Substitutions in a minibinder against the bacterial protein-export chaperone SecB

Target sequence: MAETQEKPKGINLAVGAQYIKDLSFENSHFLTHIQSPPAQPETDVKFDVQSTPLEDGKTEVVLRLVGTVKSQDKPIYILDLSYAGLFILSGATQSMAEDIFMVECPRILFPFVRGIVTNITQDSGFPPLYLAPAIDFASIWHQKKSKKTDAPEKGA

Starting binder sequence: SHYPRPRFRLSPGAPARVLEAFFVRIVLAGVPGVSEEEARRYAREHEADMRRDPEAFYERFLRERGLQ

Backbone model:
């Protein structure tokens, strides 16, 4: 008889309401219409995921994207988006639930984040911020867990 | 339904297309019964107000539609 007896085939994840929690766009006033698109724009995109248990068994998962576009070390714009979803998870252990909220839930939210970012930046007059079709949220979560053991500080 | 109110911040000099897209995305995510065309038209007609205070502008939009 196996200790893992029944596989967790009773796990169910329901997706509820989704919404924008925070959105900001900051650009250099020097670059509004001064010239043709900057040569060789450099982009940097960082993701962060947070989950917060709520009442009635729901969990809020927030996928935060901070996108920075520069040219020759001068900022062109910064886009900061926090996109949230409400999730109901049943049939998972506490350990599995954390992995689901930090990996599977942001995978579900990401296509909406990508669409919003594309829509805002595509015709802006600035270099657009095009995101990859998929992000390795499992690796992001693994790195976050490893770093928490060294320095329990608030990250941005 | 009662959604959490989003936090907004835009550079005062953001291009008009960014302001418009910004407002349209916020409205479509949070306000039922408003078409993309309606949201876009409203943003274009009130660009100066939106630049001045995006959150107050969004609140006014809701209030005008009885969605306070």
């Amino acid at each position: 008889m196996a200790e893992t007896q029944e596989k967790p085939k009773g796990i169910n994840l329901a997706v509820g309401a989704q919404y924008i929690k925070d959105l900001s766009f900051e650009n250099s006033h020097f670059l509004t219409h001064i010239q043709s698109p900057p040569a060789q724009p450099e982009t940097d995109v960082k993701f962060d995921v947070q989950s917060t248990p709520l009442e009635d068994g729901k969990t809020e998962v927030v996928l935060r994207l901070v996108g920075t576009v520069k040219s020759q070390d001068k900022p062109i714009y910064i886009l900061d988006l926090s996109y949230a979803g409400l999730f109901i998870l049943s049939g998972a252990t506490q350990s599995m639930a954390e992995d689901i909220f930090m990996v599977e839930c942001p995978r579900i939210l990401f296509p909406f984040v990508r669409g919003i970012v594309t829509n805002i930046t595509q015709d802006s007059g600035f270099p657009p911020l095009y995101l990859a079709p998929a992000i390795d949220f499992a690796s992001i979560w693994h790195q976050k867990k490893s770093k928490k053991t060294d320095a329990p500080e608030k990250g941005a | 339904s009662h959604y959490p109110r989003p936090r907004f911040r835009l550079s005062p000099g953001a291009p008009a297309r960014v302001l418009e897209a910004f407002f349209v995305r916020i409205v479509l995510a949070g306000v039922p019964g408003v078409s993309e065309e309606e949201a876009r038209r409203y943003a274009r007609e009130h660009e100066a107000d939106m630049r001045r205070d995006p959150e107050a502008f969004y609140e006014r939009f809701l209030r005008e539609r009885g969605l306070q």

All structures and binding outcomes described here came from computation, and none was measured in an experiment.

The first round changed the binder's arginine 17 to tyrosine. From the first helix, Arg17 had rested against SecB's loop residue Asp123 and hydrogen-bonded to its backbone. The result was a large predicted loss, and the starting design remained the baseline. The variant could not be placed on the target with confidence, so any explanation is tentative, but a rigid aromatic ring may have fitted poorly beside this loop.

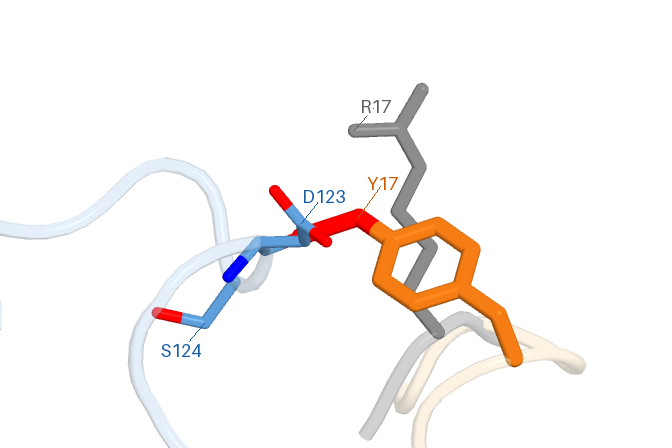
Arginine 17 to tyrosine near SecB's Asp123 and Ser124, with the old side chain gray, the new one orange and target residues blue, as in every close-up. The close-ups each come from a single predicted structure, whose polar contacts are dashed; a bond that most other predictions lack is treated as absent in the text.

Round two changed glycine 30 to asparagine, farther along the same helix, where the glycine had made no consistent contact with SecB. Computed binding went up sharply, and this design became the baseline. Asn30 lay against the target's strand residues Tyr19 and Ile20 and hydrogen-bonded to the backbone of Ile20, while the binder's Arg25 picked up SecB's Ile120. The short amide probably helped by satisfying an exposed backbone group on the strand.

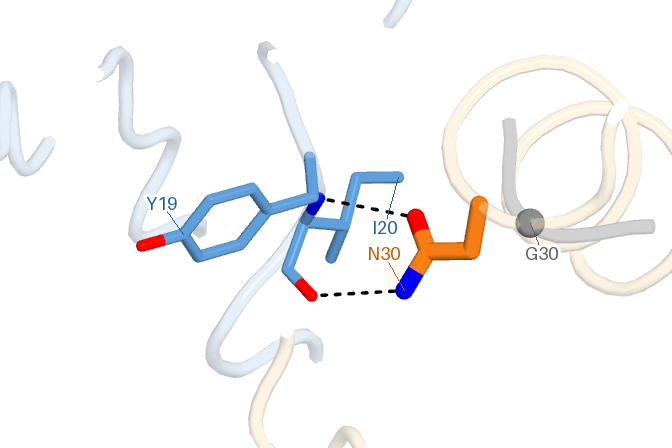
Glycine 30 to asparagine, with SecB's Tyr19 and Ile20.

Next came phenylalanine 22 to tyrosine. This helix residue had packed against Leu23, Ser24 and Phe25 of the SecB strand. Predicted binding was much weaker. Tyr22 formed a hydrogen bond to the backbone of Leu23 and still touched Ser24, but it lost Phe25. The added hydroxyl may have pulled the ring out of a favorable nonpolar fit, at a cost the new bond did not repay.

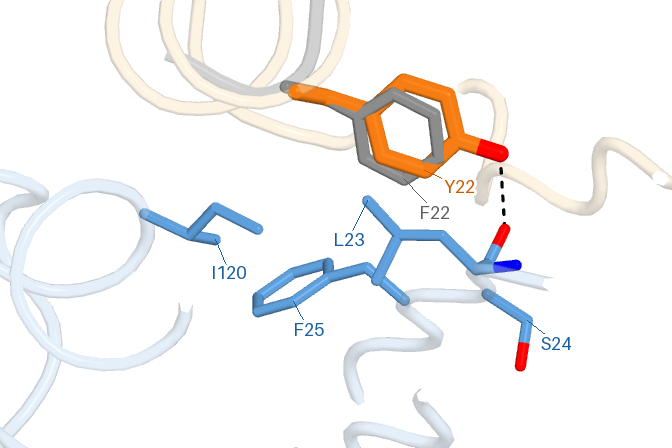
Phenylalanine 22 to tyrosine, with SecB's Leu23, Ser24, Phe25 and Ile120.

In round four, valine 18 to tyrosine replaced a helix side chain that sat against SecB's Phe25 and Ser124. The variant came out far behind in the prediction. Tyr18 kept both partners and added the target's Ile120 and Phe126, and new contacts appeared elsewhere too. However, the binder's Pro15 left Phe126, and its Arg17 lost the hydrogen bond to Asp123. The larger ring seems to have displaced its neighbors from the target loop.

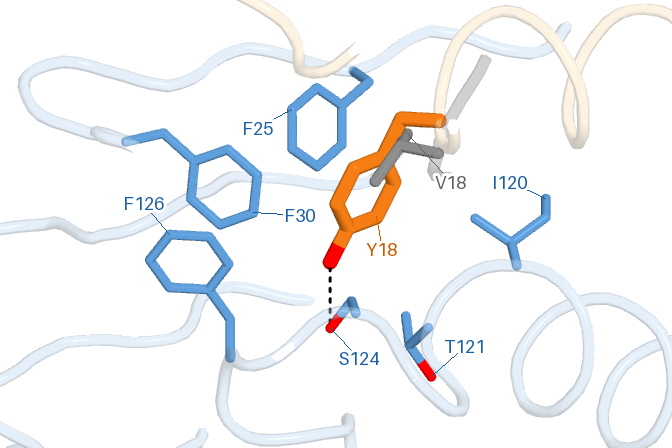
Valine 18 to tyrosine, with SecB's Phe25, Phe30, Ile120, Thr121, Ser124 and Phe126.

Round five changed asparagine 30 to arginine, replacing the residue that touched SecB's Tyr19 and Ile20 and bonded to the Ile20 backbone. By the score it was far inferior, and Asn30 stayed. No reliable bound arrangement emerged. A long, charged side chain was plausibly unable to reproduce the close-range bond made by the amide.

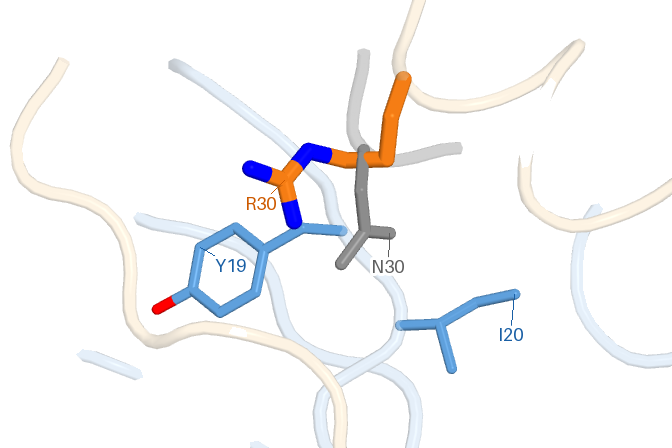
Asparagine 30 to arginine, with SecB's Tyr19 and Ile20.

The sixth substitution was alanine 21 to leucine, at a helix position that faced Ile120 on a SecB helix. Computed binding fell steeply. Leu21 touched the target's Asp123 and Ser124 instead, while the binder's Phe22 picked up Ile120. The branched side chain may have been unable to settle where the methyl group had been, leaving it against polar loop residues.

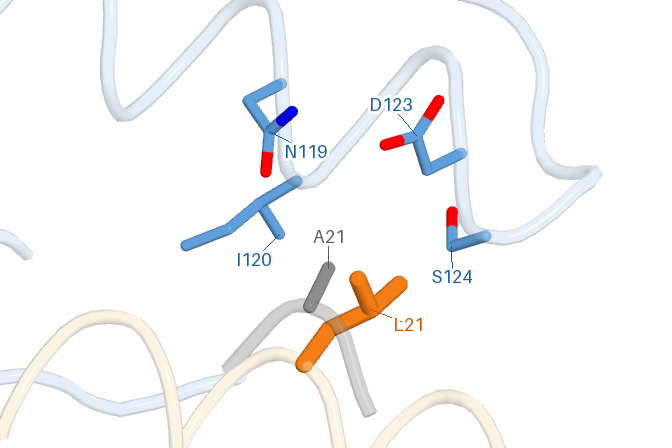
Alanine 21 to leucine, with SecB's Asn119, Ile120, Asp123 and Ser124.

Round seven moved to the binder's first strand with arginine 7 to glycine. Arg7 had paired through its backbone with SecB's Lys21 and Leu23 and lay against Asp22. This was a predicted loss, though a more moderate one. Gly7 kept the pairing and hydrogen-bonded to Asp22 through its backbone, but no longer packed against it. Elsewhere, the binder's Phe22 gained SecB's Ile120 and its Asn30 lost packing with Ile20. Glycine favors strands poorly, and its flexibility may have loosened this segment.

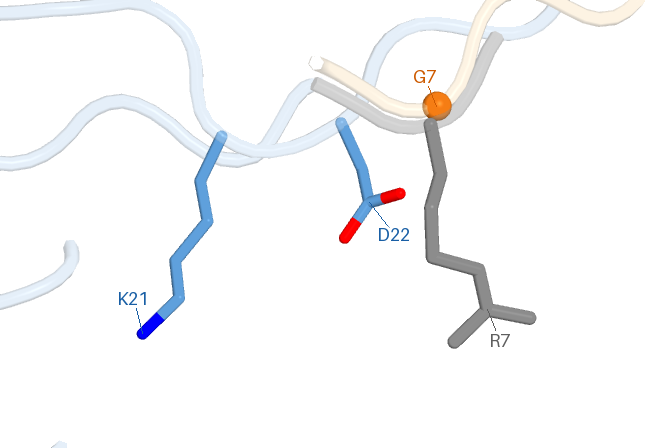
Arginine 7 to glycine, with SecB's Lys21 and Asp22.

Proline 15 to arginine followed, in the loop leading into the binder's first helix, where the proline rested on SecB's Phe126. The design finished well behind the baseline in the prediction, and its position on the target was uncertain. Proline both restrains a backbone and stacks well on aromatic rings, and either role could have been lost.

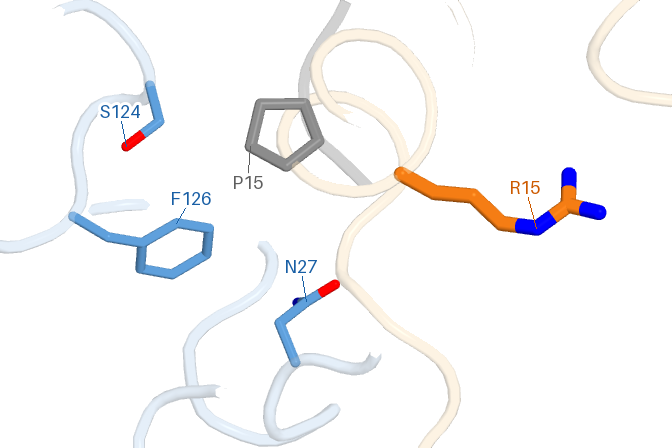
Proline 15 to arginine, laid onto the earlier design's pose, with SecB's Asn27, Ser124 and Phe126.

Round nine tried proline 15 to valine, at the same contact with the target's Phe126. Predicted binding was far weaker, again without a trustworthy model of the complex. Since a small nonpolar replacement also fared badly, the proline's ring and its hold on the loop's shape probably mattered more than hydrophobicity alone.

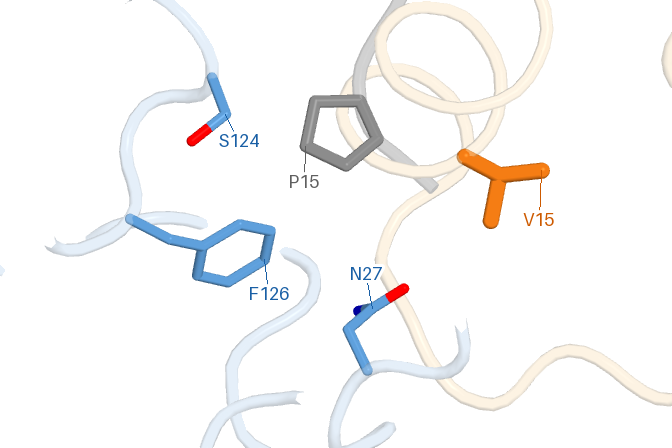
Proline 15 to valine, laid onto the earlier design's pose, with SecB's Asn27, Ser124 and Phe126.

Round ten changed phenylalanine 22 to methionine, at the position covering SecB's Leu23, Ser24 and Phe25. The variant came out ahead in the prediction and became the baseline, with Asn30 retained. Met22 kept all three contacts and also reached the target's Ile120. A flexible nonpolar chain could apparently bridge the strand and helix of SecB without giving up Phe25, as tyrosine had done.

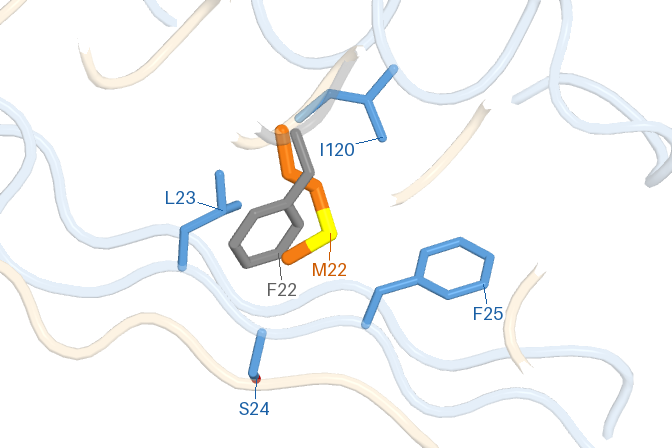
Phenylalanine 22 to methionine, with SecB's Leu23, Ser24, Phe25 and Ile120.

The eleventh substitution, leucine 10 to phenylalanine, concerned a binder strand residue that only grazed SecB's Phe25. It brought a predicted gain and joined Asn30 and Met22 in the baseline. Phe10 made a real packing contact with Phe25. The larger ring likely closed a gap and covered more of an aromatic residue that the binder's Val18 and Met22 already touched.

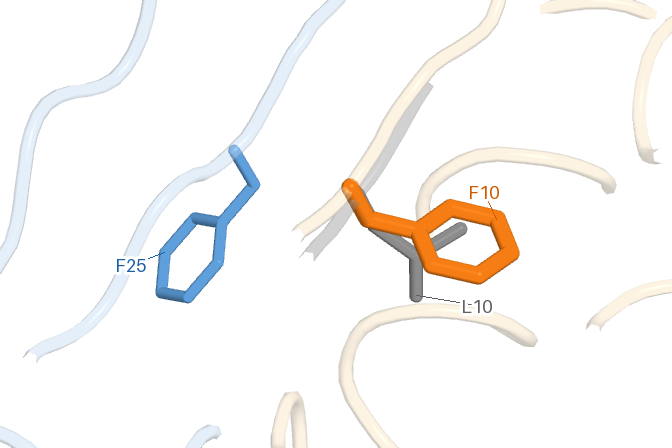
Leucine 10 to phenylalanine, with SecB's Phe25.

Round twelve changed asparagine 30 to leucine. The asparagine still contacted SecB's Tyr19 and Ile20 and bonded to the backbone of the latter. Computed binding dropped by a wide margin. Leu30 touched only Tyr19, and the binder's neighboring Ala29 also lost Ile20. Leucine is close to asparagine in size but has no side-chain hydrogen-bonding group, which suggests that the amide was what anchored this part of the helix.

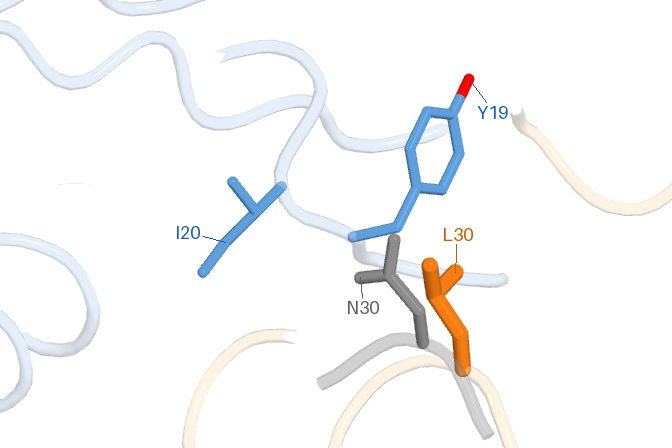
Asparagine 30 to leucine, with SecB's Tyr19 and Ile20.

Arginine 25 to methionine came next. This helix residue lay across Ile116, Asn119 and Ile120 of the SecB helix and hydrogen-bonded to Asn119. Predicted binding was essentially unchanged, and the baseline kept Arg25. Met25 retained all three packing partners without the hydrogen bond, and the binder's Pro6 gained SecB's Ile20. The arginine's hydrocarbon stem may have been its useful part.

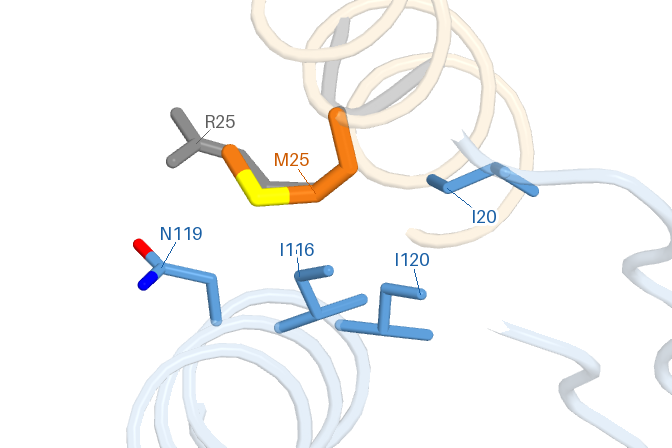
Arginine 25 to methionine, with SecB's Ile20, Ile116, Asn119 and Ile120.

Round fourteen changed arginine 25 to glutamine, against the same three SecB helix residues. It came out level in the prediction and was not adopted. Gln25 likewise kept the packing and lacked the bond to Asn119. With charged, nonpolar and neutral polar residues performing alike, the position appeared to be served by a long side chain, whatever its tip.

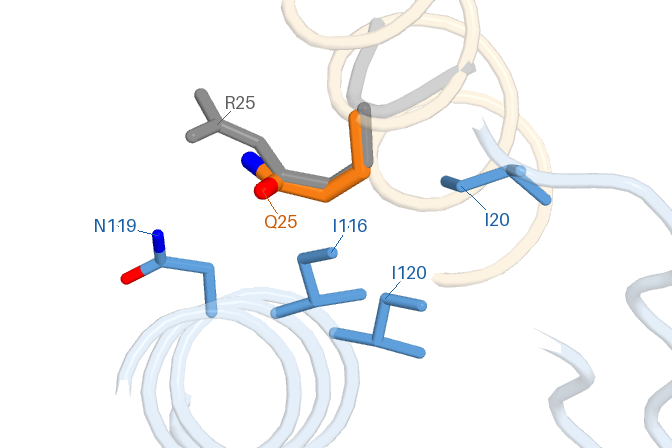
Arginine 25 to glutamine, with SecB's Ile20, Ile116, Asn119 and Ile120.

In round fifteen the substitution was phenylalanine 8 to tyrosine, on the binder's strand, where the ring just brushed SecB's Leu23. The two designs were comparable by the score, so Phe8 stayed. Tyr8 was equally marginal to the interface, and its hydroxyl presumably had little to gain or disturb.

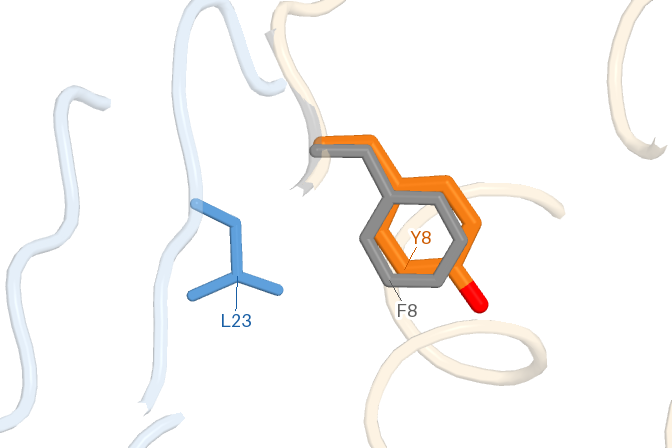
Phenylalanine 8 to tyrosine, with SecB's Leu23.

Round sixteen changed arginine 17 to isoleucine. In this baseline Arg17 made only glancing contact with SecB's Asp123. Computed binding held steady, and the substitution was left out. Ile17 packed against the target's Asp123 and Ser124 to no evident benefit. Arginine was therefore dispensable here, and the earlier result with tyrosine may have reflected the ring's bulk, although that round used a different baseline.

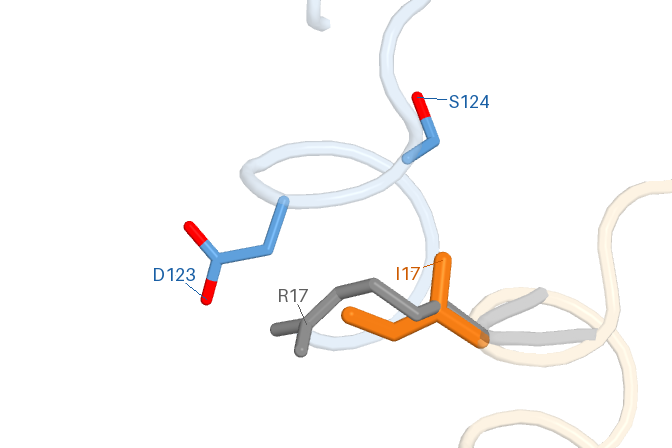
Arginine 17 to isoleucine, with SecB's Asp123 and Ser124.

Alanine 21 to methionine then revisited the small residue facing SecB's Ile120. There was no appreciable predicted gain or loss, and Ala21 was kept. Met21 stayed on Ile120 and added the target's Asn119. An unbranched chain could perhaps follow the SecB helix where leucine had turned toward the loop, though here too the baselines differed.

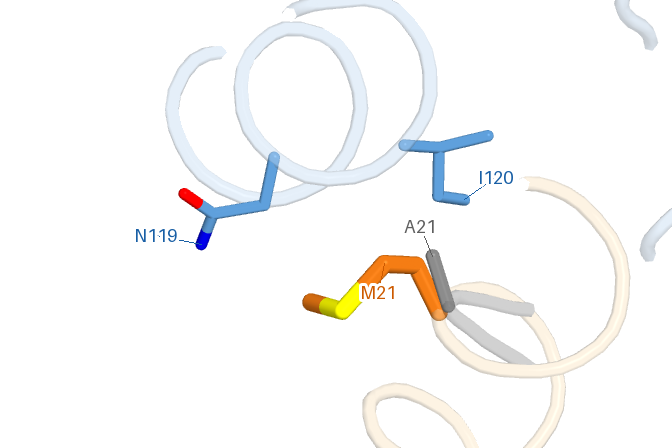
Alanine 21 to methionine, with SecB's Asn119 and Ile120.

Round eighteen changed arginine 7 to alanine. Besides pairing with the backbone of SecB's Lys21 and Leu23 and packing against Asp22, Arg7 now formed a salt bridge with Asp22. Predicted binding stayed about the same, leaving the baseline in place. Ala7 preserved the pairing and packing, and the binder's Pro6 gained SecB's Ile20. The salt bridge seemed to add little, and a methyl group appeared enough to avoid the penalty seen earlier with glycine.

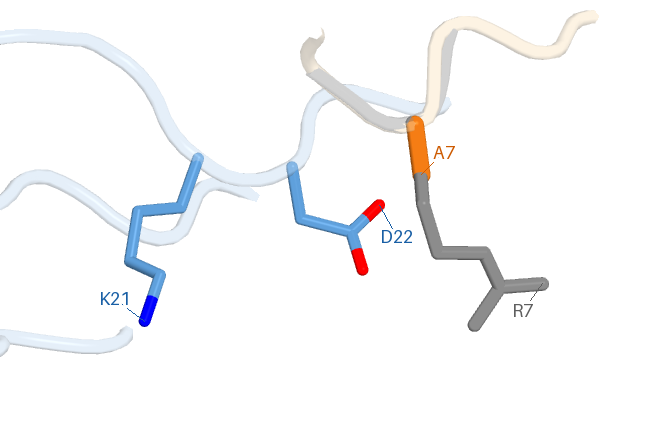
Arginine 7 to alanine, with SecB's Lys21 and Asp22.

Round nineteen changed arginine 7 to tyrosine, at the same strand pairing and salt bridge to SecB's Asp22. The variant drew even in the prediction and was not carried forward. Tyr7 gave up the salt bridge but kept the backbone bonds and the packing on Asp22, and the binder's Pro6 again touched the target's Ile20. Such different side chains being tolerated suggested that this position worked mainly through its backbone.

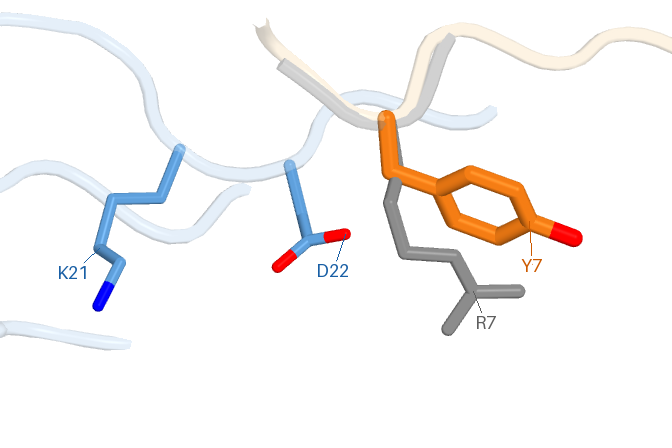
Arginine 7 to tyrosine, with SecB's Lys21 and Asp22.

The best design overall was the baseline reached in round eleven, which combined glycine 30 to asparagine, phenylalanine 22 to methionine and leucine 10 to phenylalanine. Its predicted binding was far stronger than that of the starting design, and its interface was modelled with confidence.

Final binder sequence: SHYPRPRFRFSPGAPARVLEAMFVRIVLANVPGVSEEEARRYAREHEADMRRDPEAFYERFLRERGLQ

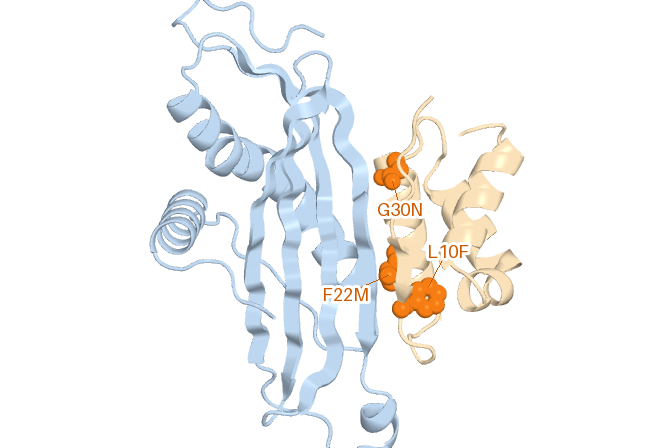
The whole final complex, with SecB pale blue, the binder pale orange and the side chains that differ from the start as orange spheres.

Taken together, the predictions favored a binder that paired a strand with SecB's strand and laid a helix between that strand and the target helix carrying Ile116 and Ile120. The binder's Arg7, Arg9 and Ser11 supplied the backbone pairing with the target's Lys21, Leu23 and Phe25. Among side chains, the predictions favored asparagine at binder position 30 to bond with the backbone of SecB's Ile20, flexible nonpolar methionine at 22 to span the target's Leu23, Phe25 and Ile120, and phenylalanine at 10 against its Phe25. They also favored keeping the compact Val18 and keeping Pro15 on SecB's Phe126. The binder's Ile26 and Ala29 covered the target's Ile20, but were never varied.

There was more freedom elsewhere in the binder. Position 25 accepted all three long side chains modelled, 7 accepted arginine, alanine or tyrosine, 8 either aromatic residue tried, 17 arginine or isoleucine, and 21 alanine or methionine. The predictions argued against tyrosine at 17, 18 or 22, leucine at 21, glycine at 7, arginine or valine at 15, and glycine, arginine or leucine at 30. Added contacts were a poor guide on their own, and the predicted gains came from substitutions that filled an opening while preserving the contacts around it.